A tyrosine near the end of a long helix, just before a tail rich in glycine and proline, was the landmark of the site on the target, heat shock protein 70 from Meloidogyne. Against it lay a two-helix minibinder of 79 residues, in which all substitutions were made. Every structure and binding effect described here was computed, and none was measured.

Target sequence, possibly a single domain: DAEKFAEEDKRVKETVTLRNELESHAYQLKNQIDNKEKLGGKLSDDDKKTIETSVDQVISWLDANREATVEELEARKKDFESKVQPIITKLYAAGGGPPPPGYDGGAGGPPPSGGEEKDEL

Starting binder sequence: SEEDEAIDAELERVLRAIMRELMEAIRELERLMRRGGSPEEIEEALEDVLIFLTLFIWKLDELRRRRRRRRRRRRRRRQ

In the starting model, the binder's first helix lay along target Thr89, Tyr92 and Ala93, while its second ran from target Lys38 past His25 to Glu81. Each mutant was compared with the working design, the best obtained up to that point.

Phenylalanine 52 to tyrosine, with arginine 66 to phenylalanine, was read as a large loss in predicted affinity. On the second helix, Phe52 had rested against target Leu39, while Arg66 had no regular partner. The mutant could not be placed reliably. A hydroxyl beside leucine may have been costly, but the substitutions were not separated.

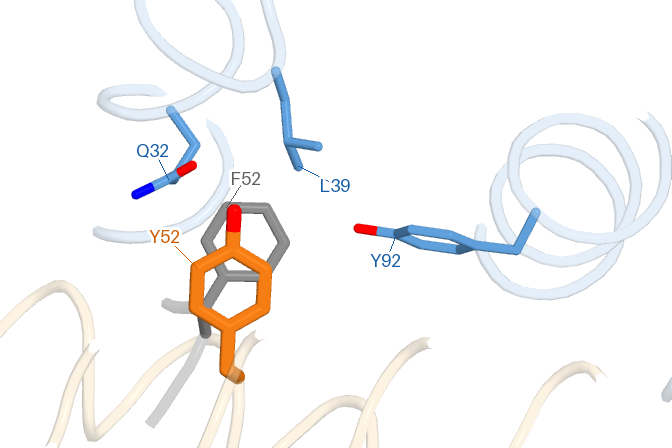
Phenylalanine 52 to tyrosine, with the old side chain gray, the new one orange, and target Gln32, Leu39 and Tyr92 blue. Dashes in these pictures mark polar contacts in a single prediction; only those that persist from model to model count as bonds in the text.

Binding was modelled for glutamate 21 to phenylalanine with glutamate 44 to histidine, which hurt it severely. Glu21 had paired with target Lys42 and hydrogen-bonded to Tyr92, and Glu44 had paired with target Lys38. No dependable complex emerged, plausibly because these lysines had lost their acidic partners.

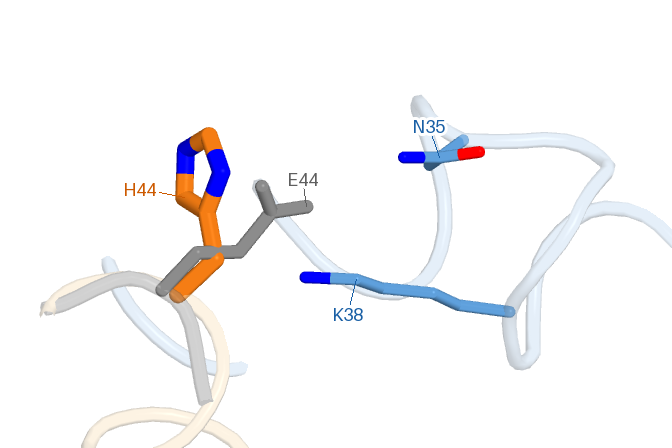
Glutamate 44 to histidine, overlaid on the earlier pose beside target Asn35 and Lys38.

Under glutamate 47 to histidine, the predicted interface became far weaker. This second-helix residue had only grazed target Gln28, and the mutant's placement was uncertain, so the contacts did not explain the loss.

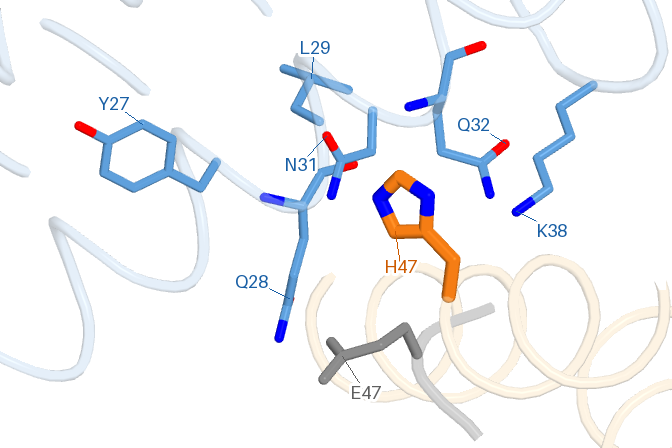
Glutamate 47 to histidine, overlaid on the earlier pose near target Gln28, Asn31 and Lys38.

Isoleucine 51 to methionine registered as a loss in computed affinity. From the second helix, Ile51 had fitted against target Gln28, Leu29 and Gln32, whereas methionine gave no well-defined complex. Its more flexible chain may have been harder to hold in that hollow.

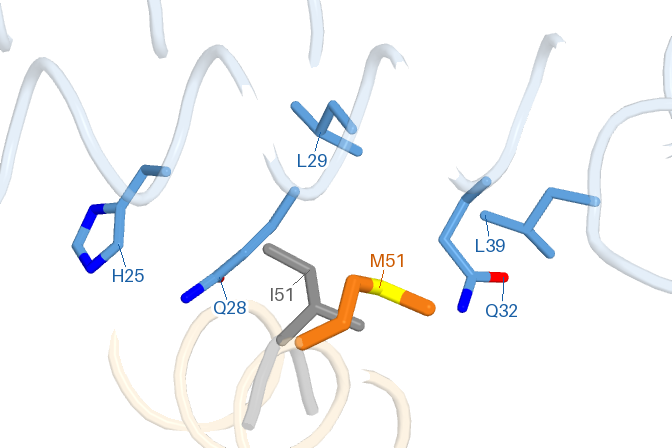
Isoleucine 51 to methionine among target Gln28, Leu29 and Gln32.

Evaluation of phenylalanine 52 to tryptophan indicated that it greatly hurt predicted binding. No trustworthy arrangement replaced the one in which Phe52 met target Leu39, which suggested little room there for an enlarged side chain.

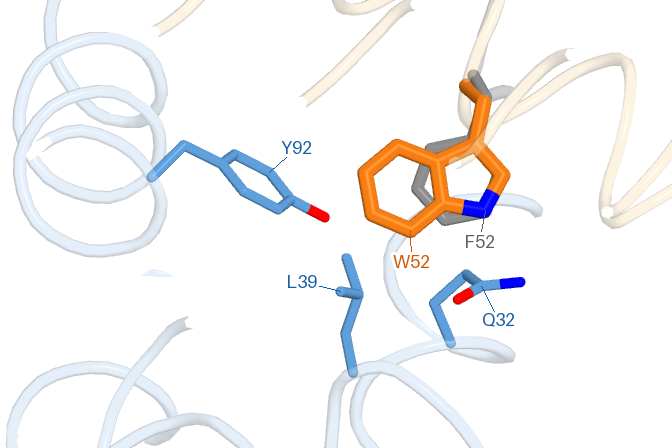
Phenylalanine 52 to tryptophan, overlaid on the earlier pose near target Gln32, Leu39 and Tyr92.

With aspartate 4 to glutamine, the modelled interface became neither appreciably stronger nor weaker. Neither side chain, near the start of the first helix, engaged the target consistently, and the substitution was not kept.

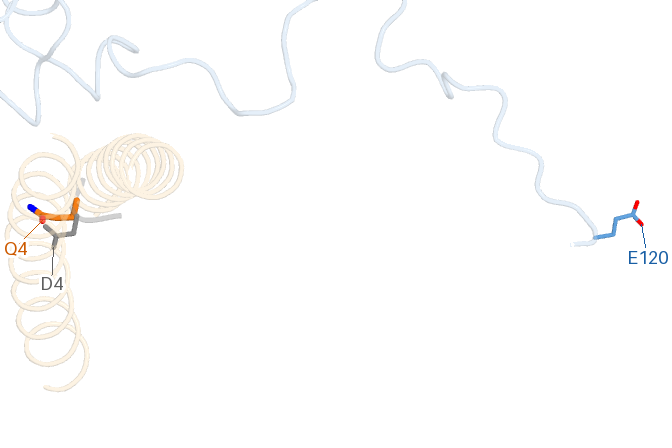
Aspartate 4 to glutamine, with target Glu120.

Arginine 69 to valine appeared to make no real difference to predicted affinity. This second-helix position had no lasting contact before or after, and the starting sequence remained the working design.

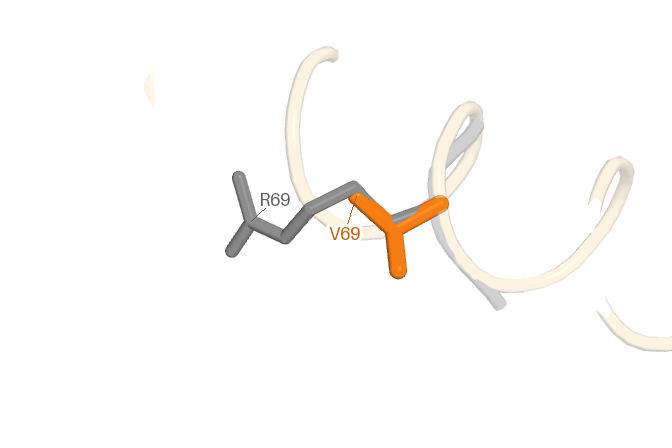
Arginine 69 to valine, with no target residue near enough to be drawn.

Binding was computed for aspartate 4 to asparagine, leucine 50 to isoleucine and phenylalanine 52 to tyrosine, which together hurt it badly. Asp4 had lacked a steady partner, Leu50 had skimmed target Gln28, and Phe52 had met target Leu39. The new contacts could not be assigned. Tyr52 had now featured in two large losses, which cast suspicion on it without isolating it.

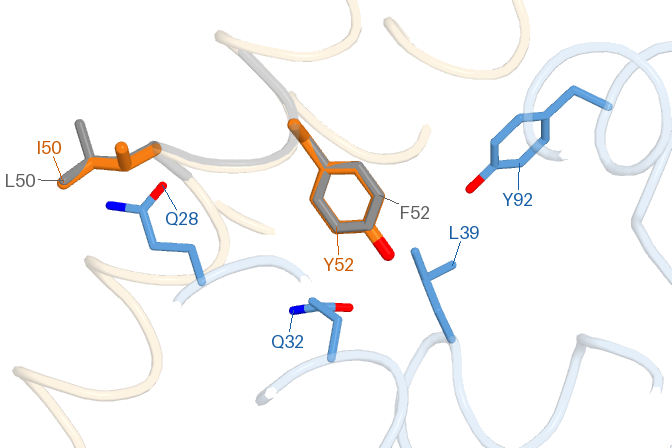
Phenylalanine 52 to tyrosine and leucine 50 to isoleucine, overlaid on the earlier pose near target Gln28, Gln32, Leu39 and Tyr92.

Under tryptophan 58 to tyrosine, the interface was predicted to become much weaker. On the second helix, Trp58 had covered target Phe80, Glu81, Val84 and Gln85, with a hydrogen bond to Glu81 and a backbone one to Gln85. The mutant found no convincing position, perhaps because its rigid ring held the hydroxyl in an unsuitable place.

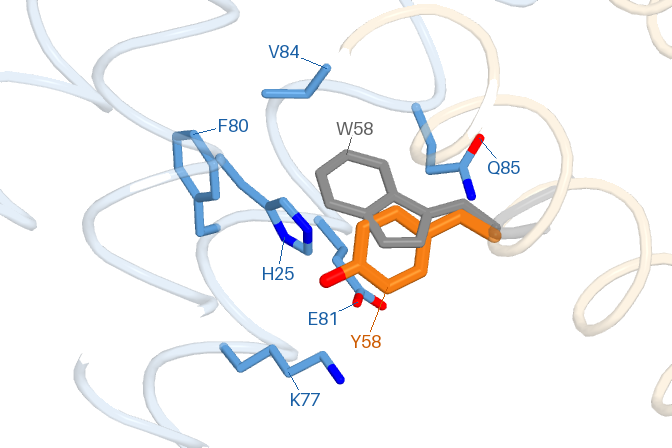
Tryptophan 58 to tyrosine, overlaid on the earlier pose near target Phe80, Glu81, Val84 and Gln85.

Lysine 59 to leucine was read as a gain in predicted affinity and entered the working design. Lysine had hydrogen-bonded to target Gln85 and Thr89, whereas leucine lay against Gln85. The binder shifted, bringing its Trp58 onto target His25 and Leu29, while its Phe52 left target Leu39 and its Thr54 lost a hydrogen bond to His25. Avoiding a partly buried charge may have outweighed the lost bonds.

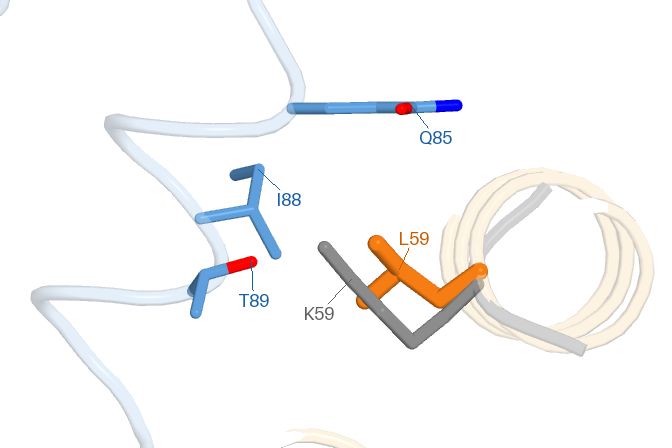
Lysine 59 to leucine beside target Gln85, Ile88 and Thr89.

Binding was modelled for leucine 11 to alanine, glutamate 47 to lysine and glutamate 62 to tyrosine, which sharply impaired it. The original residues had made only glancing contact with target Thr89, Asn31 and Gln85, respectively. With no reliable mutant complex, the cause remained unclear.

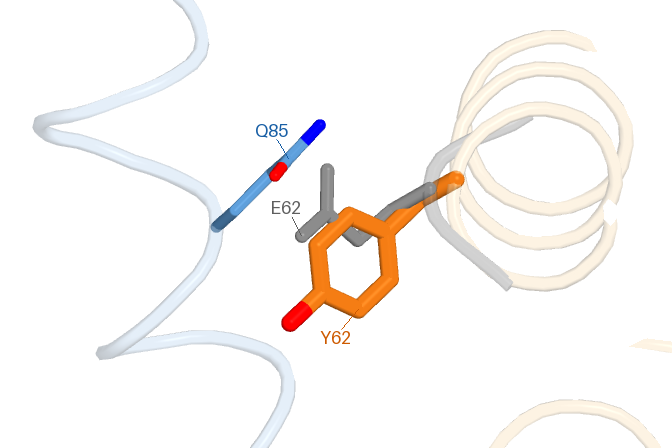
Glutamate 62 to tyrosine, overlaid on the earlier pose beside target Gln85.

Under glutamate 10 to tyrosine and isoleucine 51 to phenylalanine, the predicted interface became stronger, and both were retained. On the first helix, Tyr10 kept glutamate's contacts with target Thr89 and Ala93, added hydrogen bonds to Thr89 and the Lys90 backbone, and reached Pro99, Pro100 and Tyr103 in the tail. Phe51 added target Leu39 to the partners of isoleucine. As the binder shifted, its Ile7 and Leu11 also met the tail, although its Trp58 lost target Leu29 and the backbone bond to Gln85. Aromatic rings stack well on proline, and phenylalanine offers reach with less flexibility than methionine, so either substitution could have contributed.

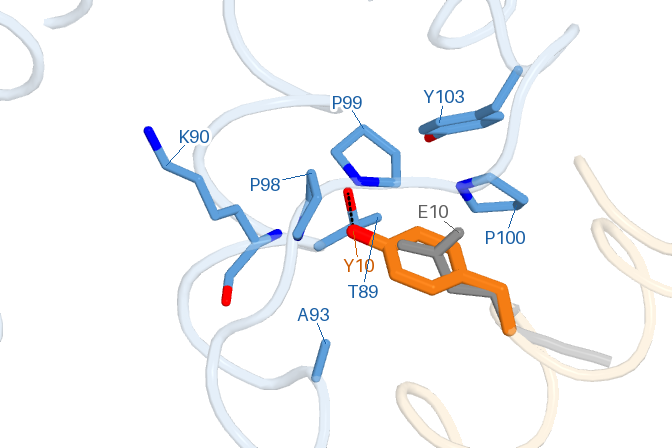
Glutamate 10 to tyrosine, with the old binder overlaid on the new pose, near target Thr89, Pro99, Pro100 and Tyr103.

Tyrosine 10 to phenylalanine, with tryptophan 58 to methionine, amounted to a large loss in computed affinity. The pair removed the hydroxyl available to target Thr89 and Lys90 and the indole bonded to target Glu81, leaving the complex unresolved. Either removal might have been responsible.

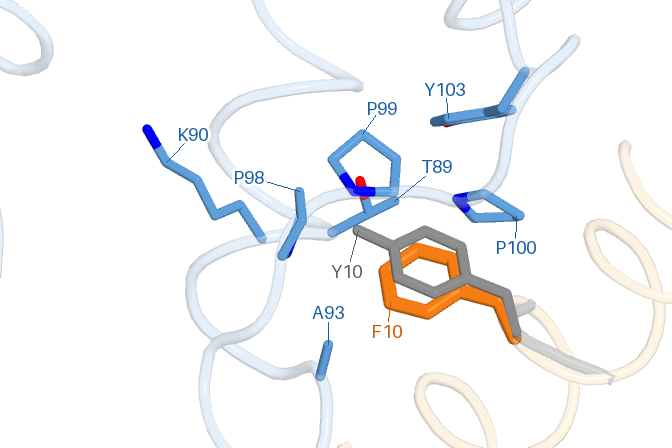
Tyrosine 10 to phenylalanine, overlaid on the earlier pose near target Thr89, Lys90 and Pro99.

When evaluated together, valine 14 to alanine, glutamate 44 to aspartate and threonine 54 to leucine helped predicted binding, and all were carried forward. Ala14 still touched target Thr89, Tyr92 and Ala93, and Asp44 preserved the salt bridge to target Lys38, though not the packing. Leu54 stayed on target His25 but gave up a hydrogen bond to Gln28. Elsewhere, binder Arg13 reached target Ala93, while binder Tyr10 lost its bond to Thr89, and binder Glu21 and Trp58 ceased to lean on target Tyr92 and His25, respectively. These exchanges offered no clear account of the gain.

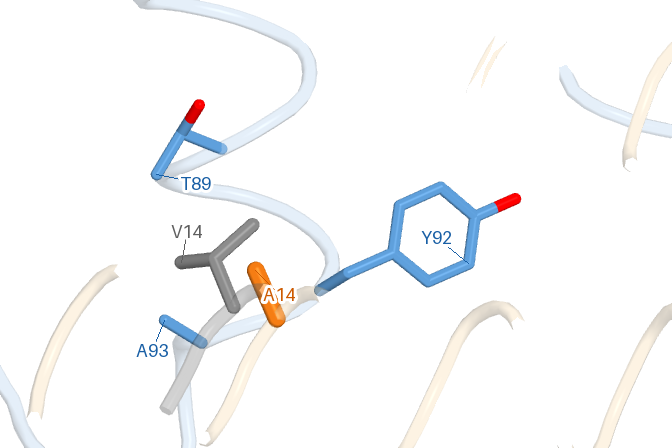
Valine 14 to alanine facing target Thr89, Tyr92 and Ala93.

With tryptophan 58 to leucine, the modelled interface became stronger, and the working design was updated. Leucine lay against target Glu81 and Gln85, without tryptophan's hydrogen bonds or its reach to Phe80 and Val84. Binder Leu59 moved from target Gln85 to Ile88, binder Glu62 settled on Gln85, and binder Leu11 traded target Tyr103 for Thr89. A compact, branched side chain may have let its neighbours seat better than either aromatic ring or flexible methionine did, although those mutants differed elsewhere too.

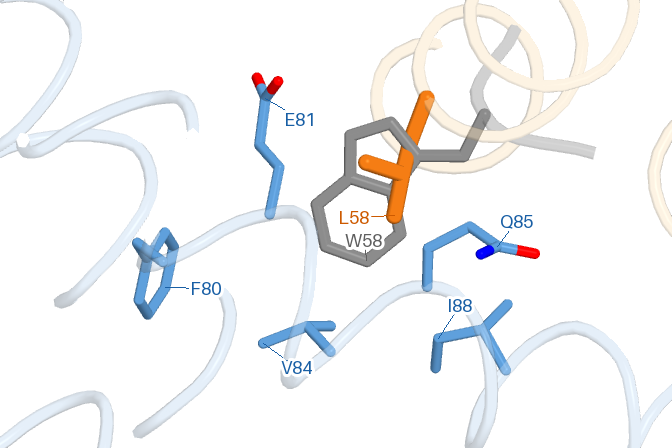
Tryptophan 58 to leucine near target Glu81, Val84, Gln85 and Ile88.

Glutamate 3 to lysine, alanine 14 to asparagine and leucine 59 to glutamine were together read as a large loss in predicted affinity. In a shifted pose, residue 3 left target Pro101 and Gly102 for Leu121. Asn14 kept target Ala93 but lost Thr89 and Tyr92, and Gln59 exchanged packing on target Ile88 and Thr89 for a hydrogen bond to Thr89. Polar amides probably suited these close-packed positions poorly, though no single substitution could be blamed.

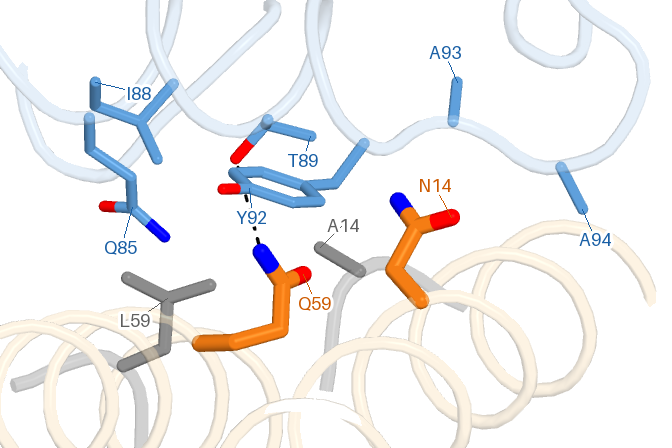
Alanine 14 to asparagine and leucine 59 to glutamine near target Ile88, Thr89, Tyr92 and Ala93.

The best design overall was therefore the one completed by tryptophan 58 to leucine, which also carried Tyr10, Ala14, Asp44, Phe51, Leu54 and Leu59. Its interface was confidently modelled, and it was predicted to bind far better than the starting design.

Final binder sequence: SEEDEAIDAYLERALRAIMRELMEAIRELERLMRRGGSPEEIEDALEDVLFFLLLFILLLDELRRRRRRRRRRRRRRRQ

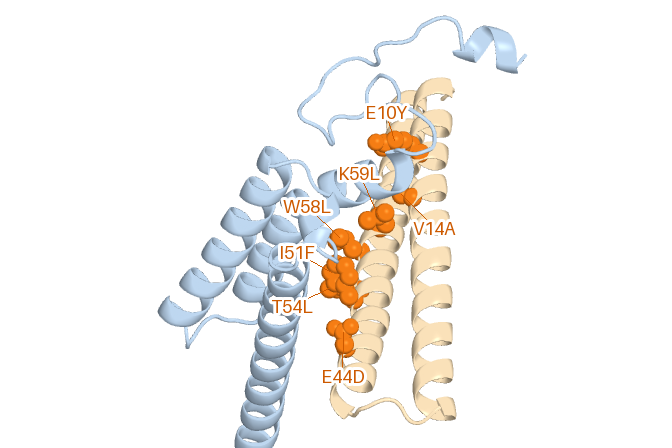
The final complex, with the target pale blue, the binder pale orange and the side chains that differ from the start as orange spheres.

Overall, the predictions favored a largely nonpolar binding face with polar anchors at its edges. On the binder's first helix, this meant tyrosine at 10 against the target's proline-rich tail, a small residue at 14, and nonpolar residues at 17 and 18 over target Tyr92. On the second, it meant phenylalanine at 51 beside target Leu29 and Leu39, leucines at 54, 55, 58 and 59 across target His25, Gln85 and Ile88, and acids at 44 and 48 for target Lys38. Only the gains at 58 and 59 were isolated. The predictions disfavored histidine at 47, methionine at 51, tryptophan at 52 and tyrosine at 58. On the weaker evidence of combined substitutions, they also argued against tyrosine at 52, amides at 14 and 59, and removal of the acids at 21 and 44.